# Reading antibody mutations against an RsmD family RNA methyltransferase

The starting design is an antibody Fv, with heavy and light variable domains, seated against several strands and neighbouring loops of an RsmD family RNA methyltransferase from Brevibacterium luteolum. All structures and binding effects here are computed, not measured, and may be mistaken.

Target: MDLIFADPPYPMPEAEVTAILDACVPLLRDPAALIVFERSSRSPEPRLPERLEVFRHKKVGETALWFLQLRE

Starting design: VH: EVQLVESGGGLVQPGGSLRLSCAASGFTFSSSYIHWVRQAPGKGLEWVARIYPDTGVARYADSVKGRFTISADTSKNTAYLQMNSLRAEDTAVYYCAKGLRRSPGAFLEVWGQGTLVTVSS VL: DIQMTQSPSSLSASVGDRVTITCRASQDVEISFLTYLAWYQQKPGKAPKLLIYWEDELQSGVPSRFSGSGSGTDFTLTISSLQPEDFATYYCQQSGRLPWTFGQGTKVEIK

This is the structural model for those sequences.
Amino acid sequence: MDLIFADPPYPMPEAEVTAILDACVPLLRDPAALIVFERSSRSPEPRLPERLEVFRHKKVGETALWFLQLRE
Amino acid sequence: EVQLVESGGGLVQPGGSLRLSCAASGFTFSSSYIHWVRQAPGKGLEWVARIYPDTGVARYADSVKGRFTISADTSKNTAYLQMNSLRAEDTAVYYCAKGLRRSPGAFLEVWGQGTLVTVSS
Amino acid sequence: DIQMTQSPSSLSASVGDRVTITCRASQDVEISFLTYLAWYQQKPGKAPKLLIYWEDELQSGVPSRFSGSGSGTDFTLTISSLQPEDFATYYCQQSGRLPWTFGQGTKVEIK
Repeated sequence: MDLIFADPPYPMPEAEVTAILDACVPLLRDPAALIVFERSSRSPEPRLPERLEVFRHKKVGETALWFLQLRE
Repeated sequence: EVQLVESGGGLVQPGGSLRLSCAASGFTFSSSYIHWVRQAPGKGLEWVARIYPDTGVARYADSVKGRFTISADTSKNTAYLQMNSLRAEDTAVYYCAKGLRRSPGAFLEVWGQGTLVTVSS
Repeated sequence: DIQMTQSPSSLSASVGDRVTITCRASQDVEISFLTYLAWYQQKPGKAPKLLIYWEDELQSGVPSRFSGSGSGTDFTLTISSLQPEDFATYYCQQSGRLPWTFGQGTKVEIK
């Protein structure tokens, strides 16, 4: 199972977050591969590129984890 | 409705071969994980193999590696399990199952009713 | 391989009882805050049915009397008030590391 952990530096414009996630899409070679995207729990859901979707969301203290997979 | 129907089970001698089919309907087959899980009579469940039909990427349990091949034909919405070099311990009901979408195929949300394979002299 | 050991192997209970089944994994099944642990119910002559995934998430259509919990390597399926239709064999399953493995099963019988 391929796993990519994305923890972009703060602060970062939302458009750059989307671009980083889009750059990760070609790296998801196994369809079971996923991205764990970490950001502040005060930040909104990340704006995803078209090919990604959220399948799970968790709050761990002050941190939000967004679990991303390839869209059908 | 989401449905999986297994076929192709039967009696086969040790060393023989058999091909199982899993016909799928009611969901997007090409982008859904398809698994085979077996259950020996009176025993528990054993995961056998999985495939992602769109890419053909497959994974196997160590007990069947080199002997079994999982494949998929997206034009027919059907997965297959080619079983070669069969042994008595391969005797089981074979289920196909669909992976849960919200868990990148890690959990088995829909199961067929199974097909019995008996390996006996 | 990760061994999944269930306890007890069988139990007898009455309708209305609170039933607890445990599952112990030989290795941690949590990867990056995702716990790859599921519970299945199987009745004689039928295919298994998914009850719980991600350790504690209830599958659609499963009654709320079923719940999952756990930490580390120890996991629990709880039936808060046993119903006649709950007499079955229950399996835990890990899918964090290949090969995916099931517990040996726990048979819940009517007392």

Numbering is sequential along each chain. Binder residues are marked heavy or light.

Heavy Y33 and Y52 rest on target P31, with heavy Y33 also reaching A32. In CDR-H3, heavy R101 forms salt bridges with target E53 and E72 and hydrogen bonds with Q69 and L70, while heavy P104 lies against target A32 and F55.

In CDR-L1, light S32 meets target L3, light F33 touches target L65 and makes a backbone hydrogen bond to K58, and light L34 covers target F55 and F67. In CDR-L2, light W54 lies on target F55 and R56, and light E57 pairs with that arginine.

Each candidate is built on, and compared with, the current lead, initially this design.

## Heavy R101->S / light S32->G / light F33->I

Suppose these mutations are introduced together. What happens to binding?

Result: It would probably weaken. The model cannot place this candidate reliably. Serine lacks the charge and reach that heavy R101 uses at target E53 and E72, glycine removes the side chain beside target L3, and isoleucine replaces the ring on target L65. Any of these could contribute.

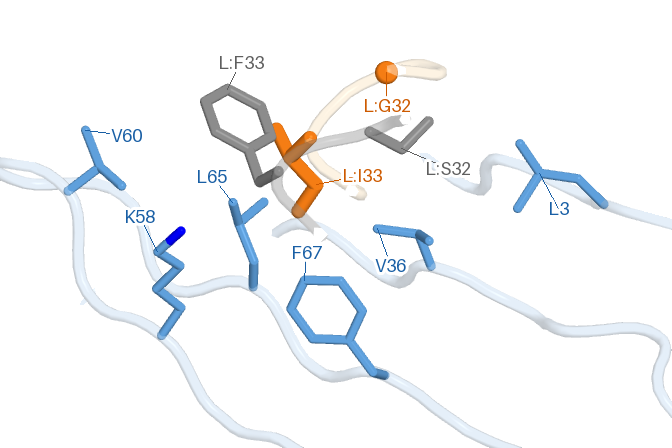
Light F33->I and S32->G near target L3, K58, L65 and F67, with old side chains gray, new ones orange and target residues blue. These views use one predicted model apiece and draw its polar contacts as dashes; the text follows the consensus of the predictions, so the two can differ.

## Heavy R102->K

Does this mutation hurt binding?

Result: No, predicted binding is essentially unchanged. This CDR-H3 arginine only grazes target F55. Lysine keeps the charge and brushes F55 and Q69, so little is exchanged. The starting design remains the lead.

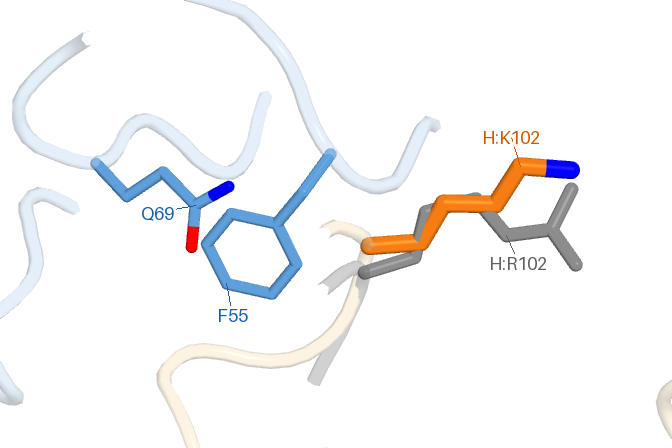
Heavy R102->K beside target F55 and Q69.

## Heavy S31->T / heavy Y33->H / light L34->S

Is this candidate at least as good as the current lead?

Result: No, it is predicted to fall short, and its placement is uncertain. Heavy S31 only skims target E72, but heavy Y33 covers target P31 and A32, and light L34 covers target F55 and F67. A small polar serine seems poorly suited to those phenylalanines, although its effect is not isolated.

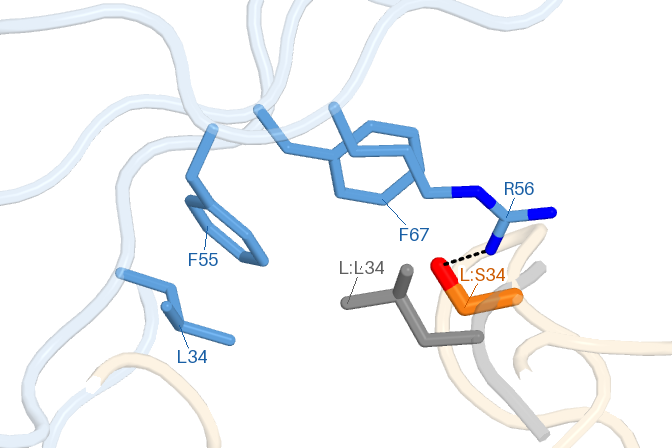
Light L34->S near target L34, F55, R56 and F67.

## Heavy R102->E

Is there any binding benefit from this charge reversal?

Result: The prediction shows neither benefit nor harm. Glutamate grazes target F55 as arginine does, while light L34 loses its packing on that ring. Charge at heavy 102 appears unimportant in this lead, which stays unchanged.

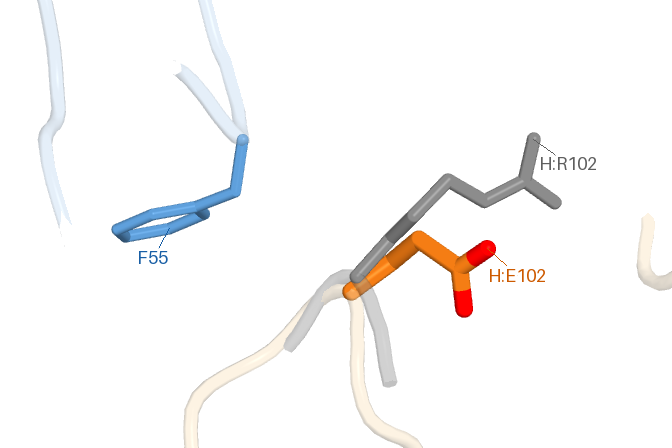
Heavy R102->E beside target F55.

## Heavy R50->H

True or false: this mutation favors binding relative to the current lead.

Result: False; binding is expected to stay about level. The CDR-H2 arginine has only a glancing contact with target D30, and the shorter histidine has no lasting partner. Light L34 picks up target L34, without enough gain to replace the lead.

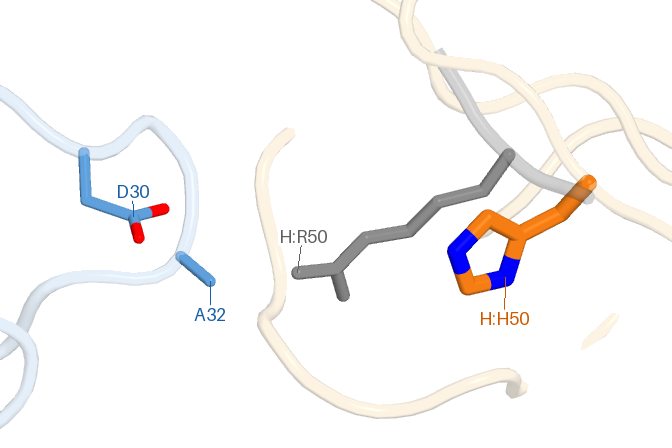
Heavy R50->H near target D30 and A32.

## Light L34->W

Is this mutation an upgrade?

Result: No, a predicted downgrade, with no dependable bound arrangement. Leucine fits against target F55 and F67. Tryptophan is also hydrophobic, but its broad, rigid rings may not fit the same space.

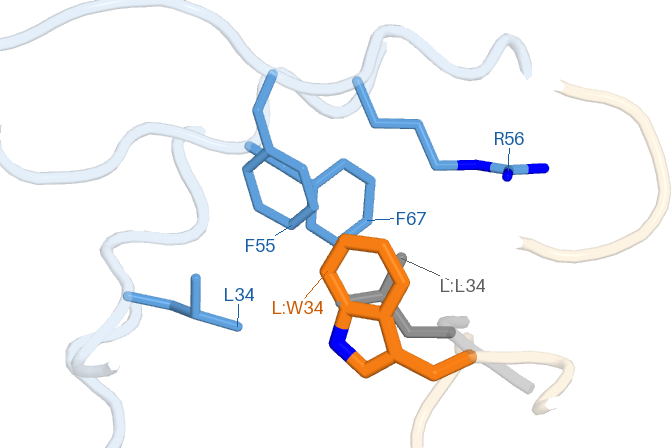
Light L34->W near target L34, F55, R56 and F67.

## Heavy Y33->K

What happens to binding if lysine takes this CDR-H1 position?

Result: Probably very little. The tyrosine's packing on target P31 and A32 disappears, and lysine finds no stable substitute, while heavy P104 gains contact with target L34. The ring therefore looks dispensable here. The lead is unchanged.

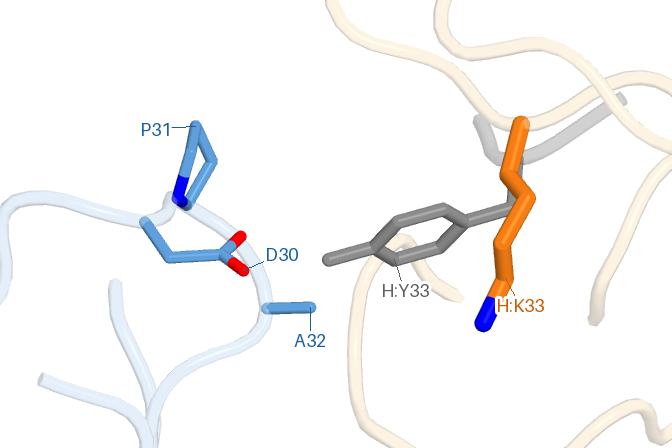
Heavy Y33->K near target D30, P31 and A32.

## Light S32->Q

Does this mutation harm binding?

Result: No, computed binding is much the same. Glutamine rests on target L3 as serine does, suggesting room for a longer polar side chain. Light L34 loses contact with target F55, and the mutation is not carried forward.

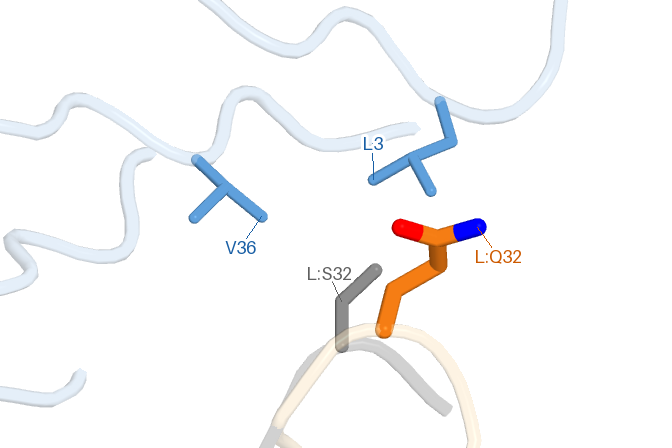
Light S32->Q beside target L3 and V36.

## Light W54->E

The bar is to match the current lead. Does this candidate clear it?

Result: No, it is expected to bind less well. Tryptophan lays a flat surface against target F55 and R56, whereas the glutamate variant has no convincing docked position. An acid could in principle pair with the arginine, but apparently cannot replace the aromatic packing.

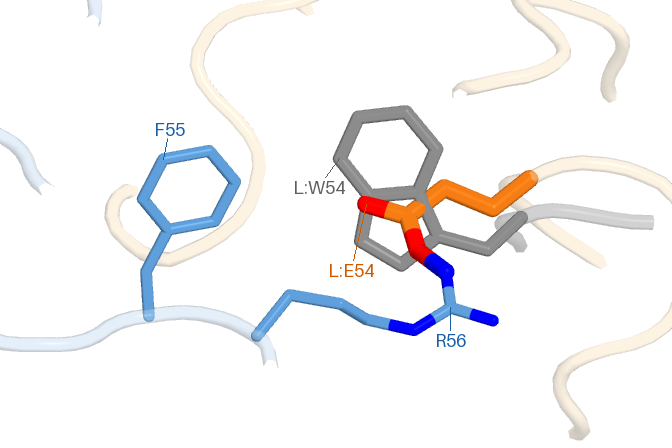
Light W54->E near target F55 and R56.

## Heavy Y33->D / light F33->W / light L34->Y

Do these mutations bring any binding benefit?

Result: None; together they are a predicted liability, and how the candidate sits is unclear. Aspartate replaces the ring on target P31 and A32, while both light-chain side chains grow over target L65, F55 and F67. Crowding would agree with light L34->W, but the individual effects cannot be separated.

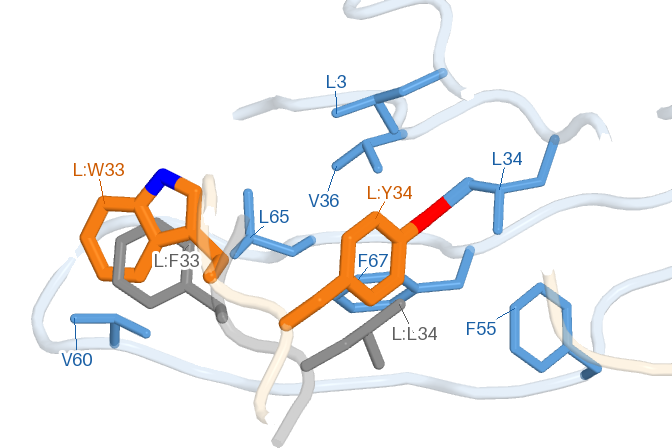
Light F33->W and L34->Y near target L3, F55, L65 and F67.

## Heavy S103->G / light I31->E / light G96->V

True or false: this combination favors binding relative to the current lead.

Result: True, by prediction, and all three mutations enter the new lead. Heavy S103 has no regular target partner, whereas glycine makes a backbone hydrogen bond to target Q69. Heavy R101 adds a hydrogen bond to Q69 and gives up its salt bridge with target E53.

Light E31 loses isoleucine's faint touch on target L3, and light 96, in CDR-L3, has no persistent contact before or after. Glycine's flexibility may help CDR-H3 settle against the strand, but no mutation can be credited alone.

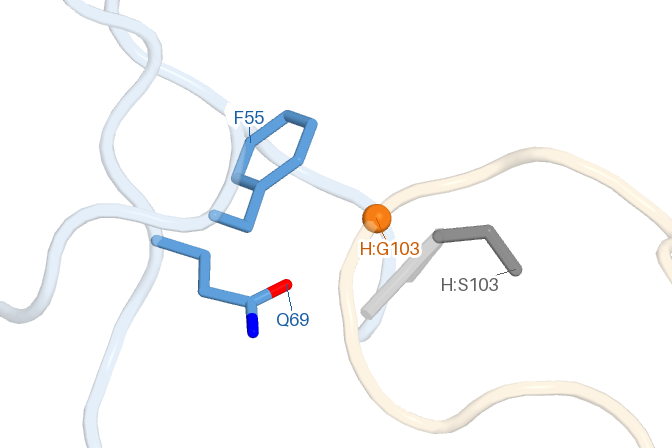
Heavy S103->G beside target F55 and Q69.

## Heavy Y52->T

Is this substitution an upgrade?

Result: No, it is modelled as a downgrade. Threonine does not keep the tyrosine's contact with target P31. Heavy R101 and G103 each lose a hydrogen bond to target Q69, and light F33 loses packing on target F67. The ring on the proline may help position the whole Fv.

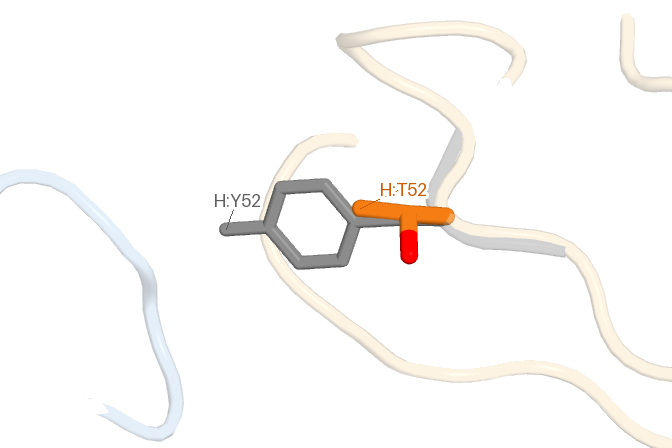
Heavy Y52->T, with the old binder laid onto the new pose and no target residue close enough to be drawn.

## Heavy R102->K

Suppose this mutation is made in the current lead, which carries heavy G103. What happens?

Result: Binding would likely improve, and this candidate becomes the lead. Arginine here packs on target F55, while lysine only brushes F55 and Q69, so the contacts do not explain the gain. The same swap is neutral in the starting design, which suggests that its value depends on the surrounding sequence.

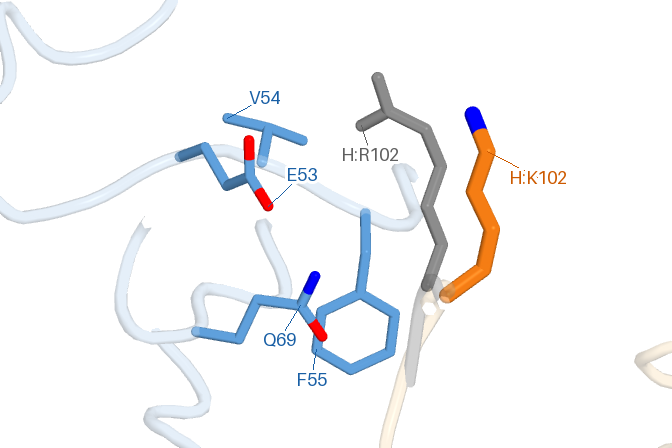
Heavy R102->K near target E53, V54, F55 and Q69.

## Light L34->M

Does this mutation hurt binding?

Result: Yes, predicted binding suffers. Methionine keeps target F55 and F67 but trades R56 for target L34, and heavy P104 gains packing on target L34 and F55. However, light F33 loses its backbone hydrogen bond to target K58. The longer, unbranched side chain may shift CDR-L1 out of its preferred position.

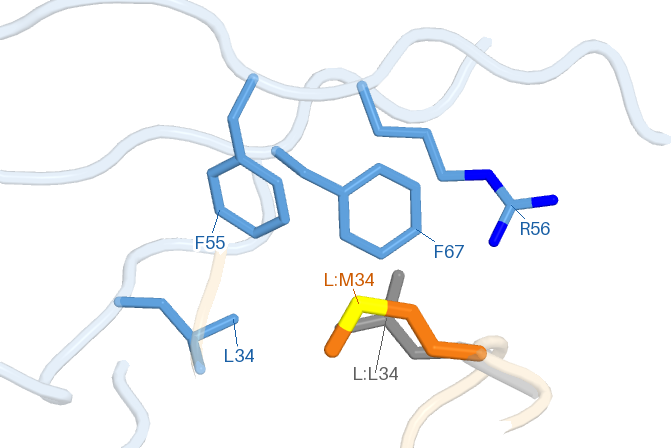
Light L34->M among target L34, F55, R56 and F67.

## Heavy A106->D

Does this candidate at least equal the current lead?

Result: Yes, it is predicted to surpass it, and becomes the new lead. Neither alanine nor aspartate holds a contact with the target, but nearby heavy P104 gains packing on target F55. An indirect effect on the shape of CDR-H3 is plausible.

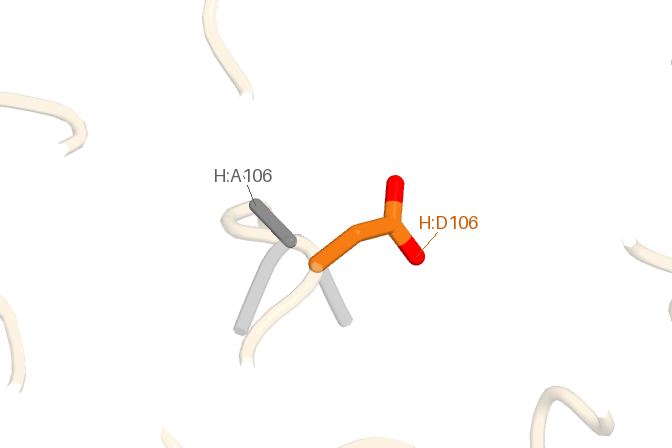
Heavy A106->D, with no target residue near enough to be drawn.

## Light L34->V

Is anything gained in binding from this mutation?

Result: No, it is a large predicted liability. Leucine spans target F55, R56 and F67, while valine only just reaches F67. Heavy Y52 leaves target P31, and heavy R101 loses hydrogen bonds to target Q69 and L70. A new salt bridge from light D56 to target K58 does not compensate. Valine seems too short to keep the Fv seated as before.

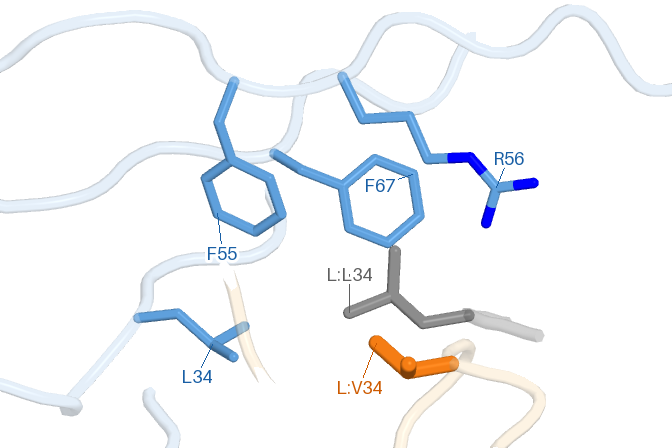
Light L34->V near target L34, F55, R56 and F67.

## Heavy I34->M

True or false: this mutation would strengthen binding over the current lead.

Result: False; computed binding is about the same. Neither side chain at this CDR-H1 position engages the target consistently, and both are hydrophobic. The lead keeps isoleucine.

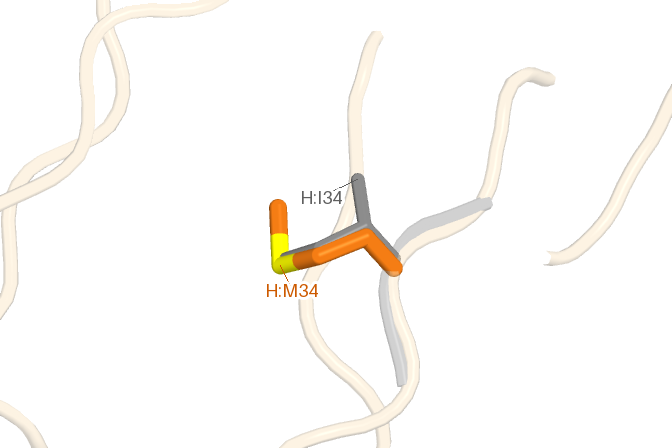
Heavy I34->M, with no target residue close enough to be shown.

## What the predictions favor

The best design carries heavy R102->K / S103->G / A106->D and light I31->E / G96->V. It is predicted to bind far better than the start, with moderate confidence in its modelled interface.

Final design: VH: EVQLVESGGGLVQPGGSLRLSCAASGFTFSSSYIHWVRQAPGKGLEWVARIYPDTGVARYADSVKGRFTISADTSKNTAYLQMNSLRAEDTAVYYCAKGLRKGPGDFLEVWGQGTLVTVSS VL: DIQMTQSPSSLSASVGDRVTITCRASQDVEESFLTYLAWYQQKPGKAPKLLIYWEDELQSGVPSRFSGSGSGTDFTLTISSLQPEDFATYYCQQSVRLPWTFGQGTKVEIK

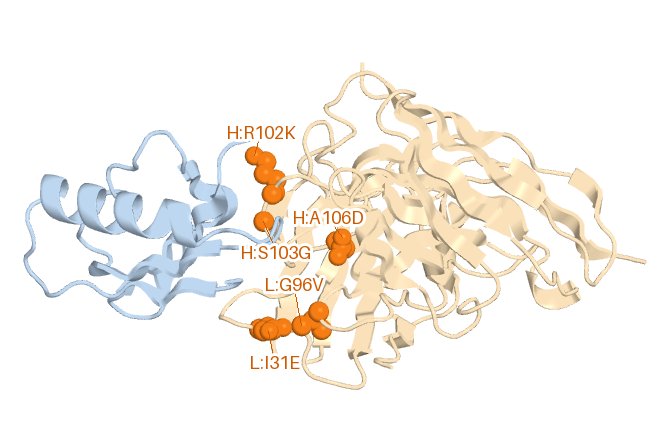
The whole final complex, with the target pale blue, the binder pale orange and side chains that differ from the start as orange spheres.

The predictions favor closely fitted hydrophobic cover over target F55, R56 and F67. Light 34 does best as leucine, since tryptophan, methionine and especially valine fare worse. Light W54 supplies an aromatic face, with light D56 and E57 pairing with target R56. Light F33 covers target L65 and F67 and bonds through its backbone to K58, though it is never varied alone.

On the heavy chain, they favor the ring of Y52 on target P31, and a CDR-H3 in which heavy R101 and G103 hydrogen-bond to target Q69 and heavy P104 rests on target A32 and F55. Heavy K102 and D106 help in this setting, perhaps indirectly. Heavy 33, 34 and 50 and light 32 tolerate the single substitutions tried, without gain.

The changes to avoid, as modelled, are reshaping light L34, trading light W54 for an acid and shrinking heavy Y52.